Nanobody substitutions against a histidine phosphatase family protein

The target is a histidine phosphatase family protein from Betaproteobacteria.

Target sequence: MNKTDPIMVTMLRHGAVDGRAHIFRGTLDEPLSEQGMQQMWQSVARCSTASFDTVATSPLKRCREFASVFAAQQCLPLQVLPSFGELAFGDWEGLTPDEASTRHPVEYRAFSSSHGEHAPPNGETLAQFRKRVARGWHQWLVQEAGINRLLITHAGVMRALLIELFGYTPAQAFQIALPEAACLRISLLQGLPPFLLSIN

Starting nanobody, numbered sequentially rather than by an antibody scheme: EVQLVESGGGLVQPGGSLTLSCAASGFTFSEYIMAWYRQAPGKKRELVAFIKPDGLPFYMDSVKGRFTISRDNAKNSVYLQMNSLRAEDTAVYYCAAIHDDYGLTSWGQGTLVTVSS

Predicted structure:
């Protein structure tokens, strides 16, 4: 029985957005800034020299705007996958941590002390978030969409995948910096543990 | 049936200017991202500039400050003003219409720009 080739996944975090800094952004649908778009073009060029077979993206504008224009340039199929949207912060969306802690002090303390196992009001728990990300990941990987894949997504989704694929604790996943336009590359071969090839 | 027809290409000397136009039909123009791509012989197609439905433009570094993209939703047209042209700008220029909700892209036939002495 011949082994299949490994699936190579490049994950790119969106660049800077036009909007208020240092907020719980979640499902707020602010577009990329001009700087953010440029960051993403520069990062994808550094991150991979191989041709991609497919592009998948979060449905949010800050991911989808780049993904659409990039897929068009590369003549690649594009999938919009809701499972890879950022964690929903509910009533905290648009607030800084200070504002959220002032408006919802009990809920904020519960969220902070549990690394998100207690949800923001009308938001997602970390468990709910990880479950939808993991399901979307499995469904995407079993597709016949080629072996070199690009995913445009968010830092929360990338950390959720580090937890689910590599067994990191939530605390450990937060020790990895994922700045705007950060790039992770992983290799997946059936029957073997995944490899983290690079963080850029 | 989406149609995109580019025009305005030609031969120009280095430092010269051209205006490219793209006339669109068969879709709701005001809902689409409109873009210019180019392809030099033997090279991959590359993004030049795009303009969102609300009129916000974006330019790649190689053309920033020299090219200006604009759209006229009443005329279903997108334009590329190219100034300070260089030999490396020689390419076939393609108009594209992109509906980002579905990832659908429609292409024009292209117009040749040649920058040479």
């Amino acid at each position: 029985m011949n082994k299949t080739d490994p699936i190579m996944v490049t994950m790119l975090r969106h660049g800077a957005v036009d909007g208020r800094a240092h907020i719980f952004r979640g499902t707020l649908d602010e577009p990329l800034s001009e700087q953010g778009m440029q960051q993403m073009w520069q990062s994808v060029a550094r991150c991979s020299t191989a041709s991609f077979d497919t592009v998948a993206t979060s449905p949010l504008k800050r991911c989808r705007e780049f993904a659409s224009v990039f897929a068009a340039q590369q003549c690649l199929p594009l999938q919009v996958l809701p499972s890879f949207g950022e964690l929903a912060f509910g009533d905290w969306e648009g607030l800084t941590p200070d504002e959220a802690s002032t408006r919802h002090p009990v809920e904020y303390r519960a969220f902070s002390s549990s690394h998100g196992e207690h949800a923001p009001p009308n938001g997602e728990t970390l468990a709910q978030f990880r479950k939808r990300v993991a399901r979307g990941w499995h469904q995407w990987l079993v597709q016949e969409a080629g072996i070199n894949r690009l995913l445009i997504t968010h830092a929360g989704v990338m950390r959720a995948l580090l937890i689910e694929l590599f067994g990191y604790t939530p605390a450990q996943a937060f020790q990895i910096a994922l700045p705007e336009a950060a790039c992770l590359r992983i290799s997946l071969l059936q029957g073997l543990p995944p490899f983290l090839l690079s963080i850029n | 049936e989406v149609q995109l027809v580019e025009s305005g290409g030609g031969l120009v000397q280095p430092g010269g200017s051209l205006t490219l136009s793209c006339a669109a039909s068969g879709f709701t123009f005001s809902e689409y991202i409109m873009a210019w791509y180019r392809q030099a012989p033997g090279k991959k197609r590359e993004l030049v500039a795009f303009i969102k439905p609300d009129g916000l433009p974006f330019y790649m570094d190689s053309v920033k400050g020299r090219f200006t993209i604009s759209r006229d939703n009443a005329k279903n047209s997108v334009y590329l003003q190219m100034n300070s042209l260089r030999a490396e700008d020689t390419a076939v220029y393609y108009c594209a219409a992109i509906h980002d909700d579905y990832g659908l892209t429609s292409w024009g036939q292209g117009t040749l720009v040649t920058v040479s002495s």

All structures and outcomes here are computed, so each verdict reflects a predicted interface score, not a measured affinity.

1. Problem: What does H99N, in the binder's CDR3, do to the starting design? Solution: The candidate is far superior by the score and becomes the parent sequence. Neither His99 nor Asn99 keeps a consistent contact with the target, so the contacts do not explain the gain. An effect on the loop's shape is one possibility.

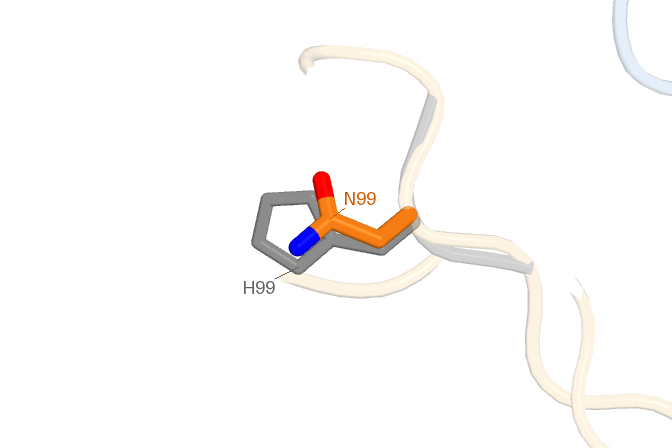
H99N is shown with the old side chain in gray and the new in orange, while target residues, otherwise blue, are too distant to draw. In every panel, a dashed line is a polar contact in that particular model; the text follows the consensus of the predictions, so the two can differ.

2. Problem: How does the CDR3 pair D100Y/G103D fare? Solution: It is far inferior by the score, and the parent sequence stays. Binder Tyr100 lies against target Lys61, Arg64 and Glu65 and hydrogen-bonds to Glu65, but lacks Asp100's salt bridge to Arg64. Binder Asp103 rests on target Leu78, which glycine only grazed, and binder Thr105 loses target Ala72. Either substitution could be responsible.

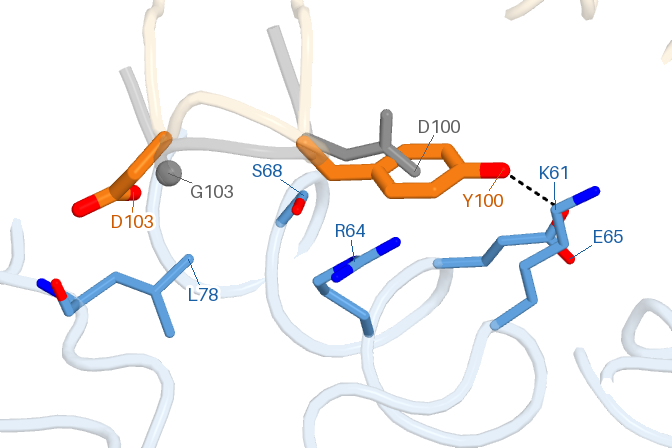
D100Y/G103D is shown with target Lys61, Arg64, Glu65, Ser68 and Leu78.

3. Problem: What follows when D101E lengthens an acidic side chain in CDR3? Solution: The result is superior by the score and is carried forward. Binder Asp101 forms a salt bridge with target Arg64, whereas Glu101 only brushes Arg64 and Val80. The hydrogen bond from binder Asp61 to target Gln38 also disappears. These losses leave the improvement unexplained.

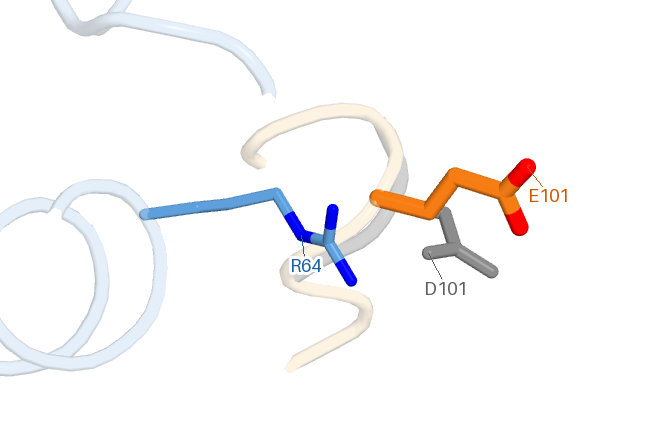
D101E is shown beside target Arg64.

4. Problem: Does P57T, in CDR2, change the ranking? Solution: The candidate is about level by the score, and Pro57 is retained. Neither proline nor threonine engages the target steadily here. Binder Asp61 regains its hydrogen bond to target Gln38, with no evident benefit.

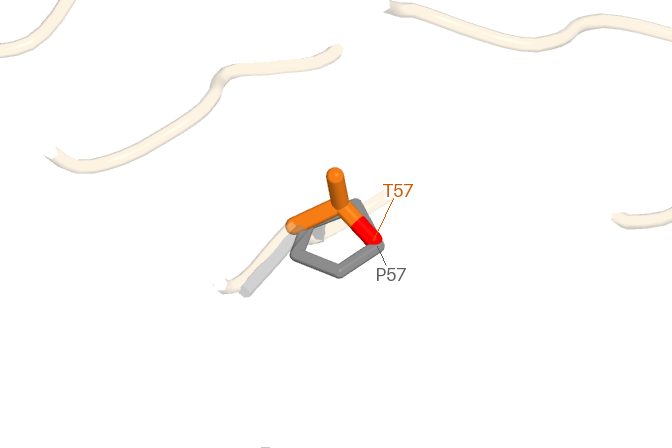
P57T is shown with no target residue near enough to draw.

5. Problem: What comes of changing CDR2 and CDR3 together with F50R/D100S? Solution: By the score, this pair is far inferior and is dropped. Binder Phe50 sits against target Met37 and Val69, while Arg50 merely skims Val69. Binder Ser100 gives up the salt bridge and backbone hydrogen bond to target Arg64, and binder Lys64 loses its salt bridge to target Glu34. Both a charge facing a nonpolar patch and the missing acid are plausible costs, but this candidate cannot separate them.

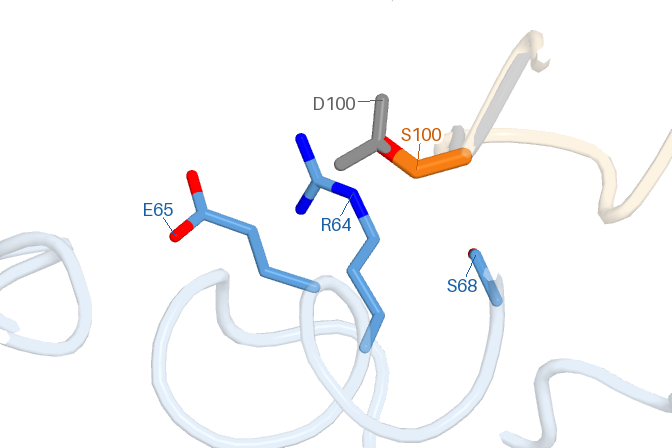
D100S is shown with target Arg64, Glu65 and Ser68.

6. Problem: How does D100M perform on its own? Solution: It is far inferior by the score, so Asp100 stays. Methionine still touches target Arg64 and Glu65 and removes the like-charge pairing with Glu65, and binder Leu47 gains contact with target Val69. However, the salt bridge and backbone hydrogen bond to Arg64 are gone. Tyrosine and serine also lose that salt bridge, suggesting that it outweighs any repulsion from the neighboring acid.

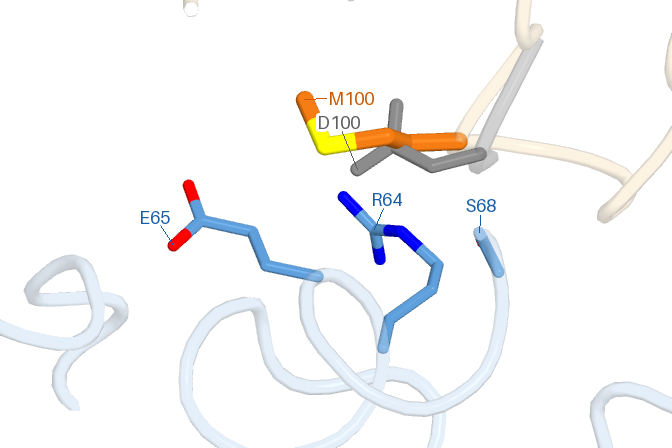
D100M is shown with target Arg64, Glu65 and Ser68.

7. Problem: What happens when Y102F removes a hydroxyl group from CDR3? Solution: The score is essentially unchanged, and the parent sequence keeps Tyr102. Both rings make only glancing contact with target Val80, so the hydroxyl appears to contribute little to the interface.

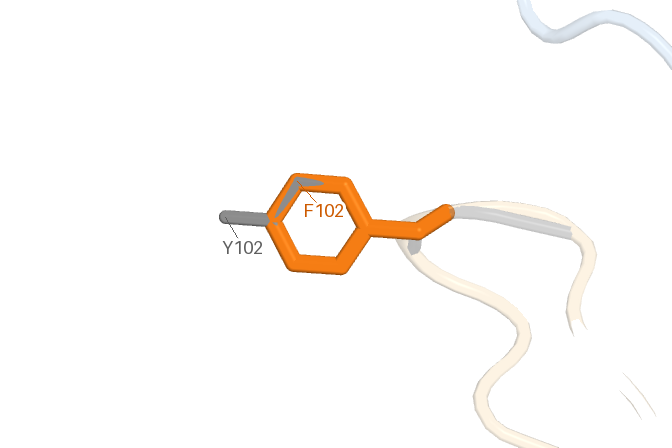
Y102F is shown without target residues, none being close enough to draw.

8. Problem: Where does T105Y, at the end of CDR3, rank? Solution: This candidate is inferior by the score and is set aside. Binder Thr105 rests on target Ala72, but Tyr105 finds no lasting partner. Binder Tyr37, Arg45 and Trp107 also lose their contacts with Ala72. Elsewhere, binder Leu47 meets target Val69, and binder Tyr59 and Asp61 gain hydrogen bonds to target Gln38. The larger ring may tilt the nanobody away from Ala72.

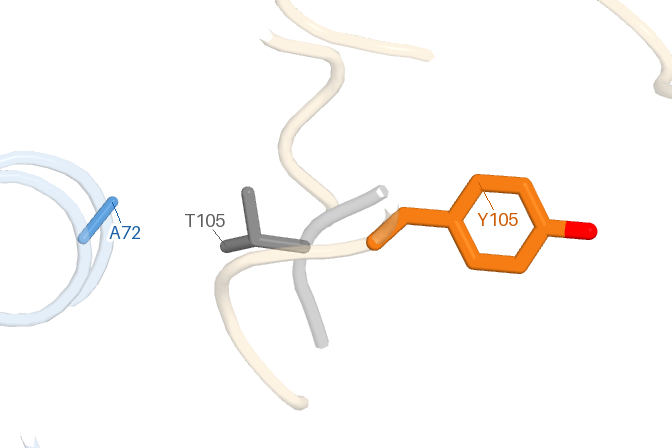
T105Y is shown beside target Ala72.

9. Problem: What is the effect of I98T/G103L in CDR3? Solution: The pair is far inferior by the score and is not kept. In the parent sequence, Ile98 makes a nonpolar contact with target Val69, and Gly103 lightly touches target Ser68, Leu78 and Val80. The candidate cannot be placed reliably on the target, so its contacts are unknown. Poorer packing at 98 and crowding at 103 are both possible.

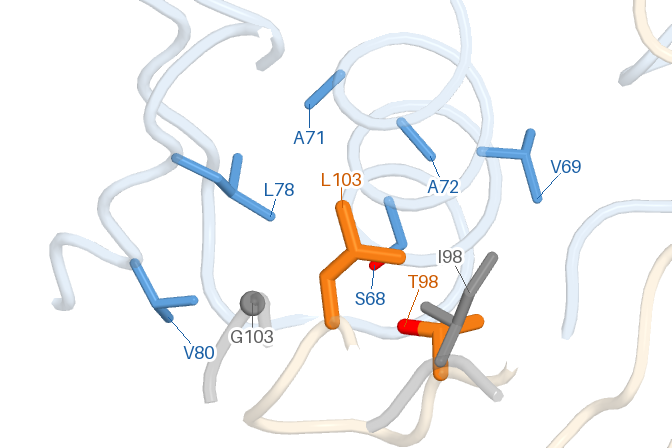
I98T/G103L is shown with target Ser68, Val69, Ala71, Ala72, Leu78 and Val80.

10. Problem: How does F58I, exchanging a CDR2 ring for a branched chain, compare? Solution: It proves far inferior by the score, and Phe58 remains. Phenylalanine spans target Glu34, Met37, Gln38 and Trp41 along a helix, whereas isoleucine reaches only Glu34 and Met37. New contacts from binder Leu47 to target Val69 and from the binder's Tyr59 backbone to target Gln38 do not compensate. Hydrophobic character alone seems insufficient here.

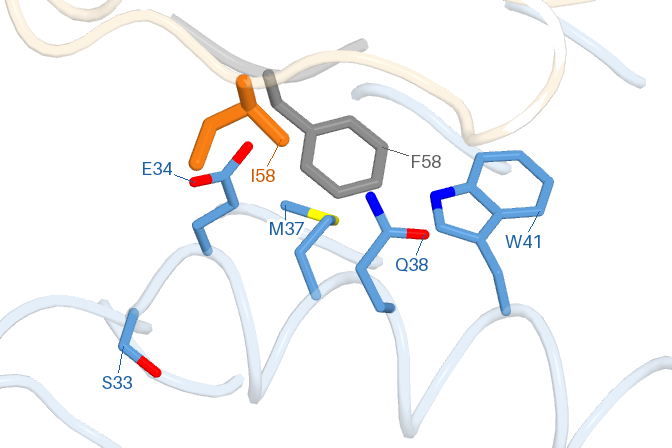
F58I is shown with target Ser33, Glu34, Met37, Gln38 and Trp41.

11. Problem: What do two CDR3 tryptophans, I98W/E101W, produce? Solution: The result is far inferior by the score, leaving the parent sequence in place. Binder Ile98 had been lying against target Val69, with binder Glu101 just reaching target Arg64 and Val80. No dependable arrangement of the new complex emerges. The rings may be too bulky, though neither can be blamed individually.

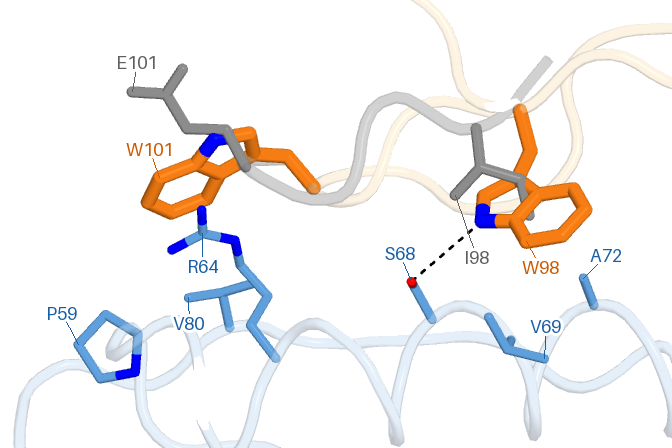
I98W/E101W is shown with target Pro59, Arg64, Ser68, Val69, Ala72 and Val80.

12. Problem: What about F58H, which puts a different ring in CDR2? Solution: Histidine is far inferior by the score and is not adopted. Binder His58 keeps target Met37 but loses Glu34, Gln38 and Trp41. Together with F58I, this suggests that the helix favors a side chain that is both broad and nonpolar.

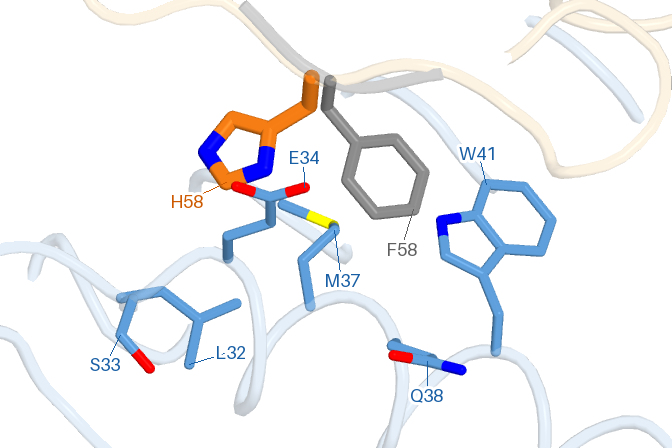
F58H is shown with target Leu32, Ser33, Glu34, Met37, Gln38 and Trp41.

13. Problem: How does the design respond to G103T in CDR3? Solution: By the score it is far inferior, so glycine stays. Binder Thr103 loses glycine's faint contacts with target Ser68, Leu78 and Val80, although binder Leu47, Asp61 and Ile98 gain contacts with target Val69, Gln38 and Ser68, respectively. So small a loss hardly explains the result. The loop may need glycine's small size or backbone freedom.

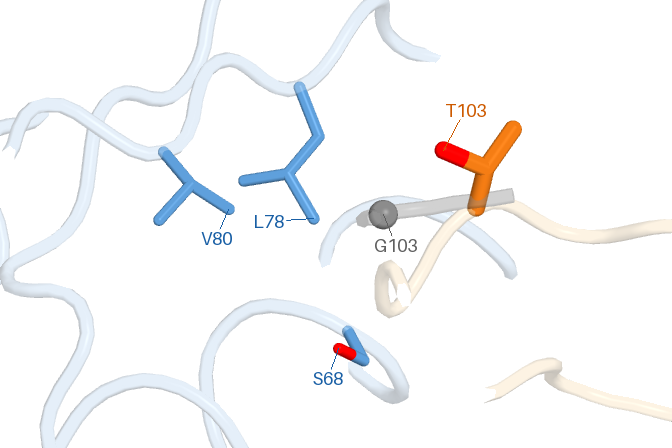
G103T is shown with target Ser68, Leu78 and Val80.

14. Problem: What does G103K, with its long, charged side chain, do at the same position? Solution: This candidate is also far inferior by the score and is discarded. Its placement on the target is too uncertain to assign contacts. Aspartate, leucine, threonine and lysine differ widely, yet all appear in poor candidates, the last two as lone substitutions. Losing glycine itself is the likely common cause.

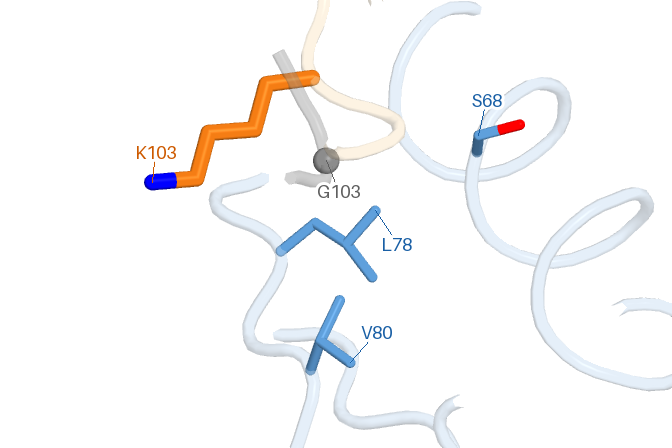
G103K is shown with target Ser68, Leu78 and Val80.

15. Problem: How does K52R/Y102R, placing arginines in CDR2 and CDR3, turn out? Solution: It is superior by the score and becomes the parent sequence. Binder Arg52 preserves lysine's packing and salt bridge with target Glu65 and adds a hydrogen bond to the backbone of target Leu32. Binder Arg102, like tyrosine, only grazes target Val80, and binder Arg45 loses its hydrogen bond to the target's Ala72 backbone. The added bond may explain the gain, but neither substitution is tested alone.

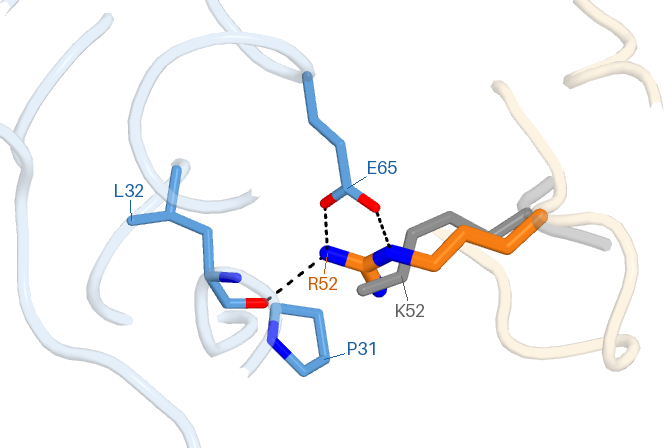
K52R is shown with target Pro31, Leu32 and Glu65.

16. Problem: What happens when R52L makes that CDR2 position nonpolar? Solution: The candidate is far inferior by the score, and Arg52 is retained. Leucine still touches target Glu65 but can form neither the salt bridge nor the hydrogen bond to target Leu32. Binder Leu47 gains contact with target Val69 without offsetting the loss. Since lysine and arginine both pair with Glu65, positive charge probably matters here.

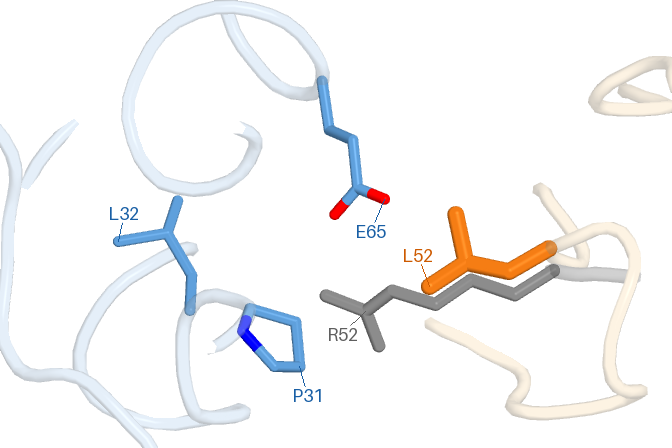
R52L is shown with target Pro31, Leu32 and Glu65.

The best design overall is candidate 15, which carries K52R/H99N/D101E/Y102R. It is far superior to the start by the score, and its interface is predicted with confidence.

Final sequence: EVQLVESGGGLVQPGGSLTLSCAASGFTFSEYIMAWYRQAPGKKRELVAFIRPDGLPFYMDSVKGRFTISRDNAKNSVYLQMNSLRAEDTAVYYCAAINDERGLTSWGQGTLVTVSS

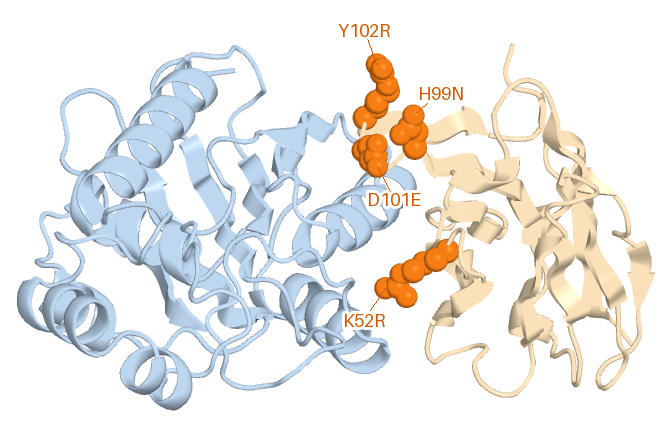
The final complex is shown with the target in pale blue, the binder in pale orange and the side chains changed by K52R/H99N/D101E/Y102R as orange spheres.

The predictions favor a binder that covers the target's helices with aromatic and nonpolar side chains. Binder Phe58 spans target Glu34, Met37, Gln38 and Trp41, and neither isoleucine nor histidine can stand in for it. Binder Phe50 and Ile98 cover target Val69, though each is changed only alongside another substitution. Framework Tyr37, Leu47, Met60 and Trp107 extend the packing across target Trp41, Ala72 and Gln73, but are never varied.

They also favor matched charges: an acid at binder position 100 for target Arg64, and a basic residue at 52 for target Glu65, with arginine also reaching the target's Leu32 backbone. In CDR3 they prefer Asn99 and Glu101, for reasons the contacts do not reveal, along with glycine at 103 and compact threonine at 105. The changes to avoid are removing the charges at 52 or 100, shrinking Phe58, giving position 103 a side chain and adding bulk beside target Ala72.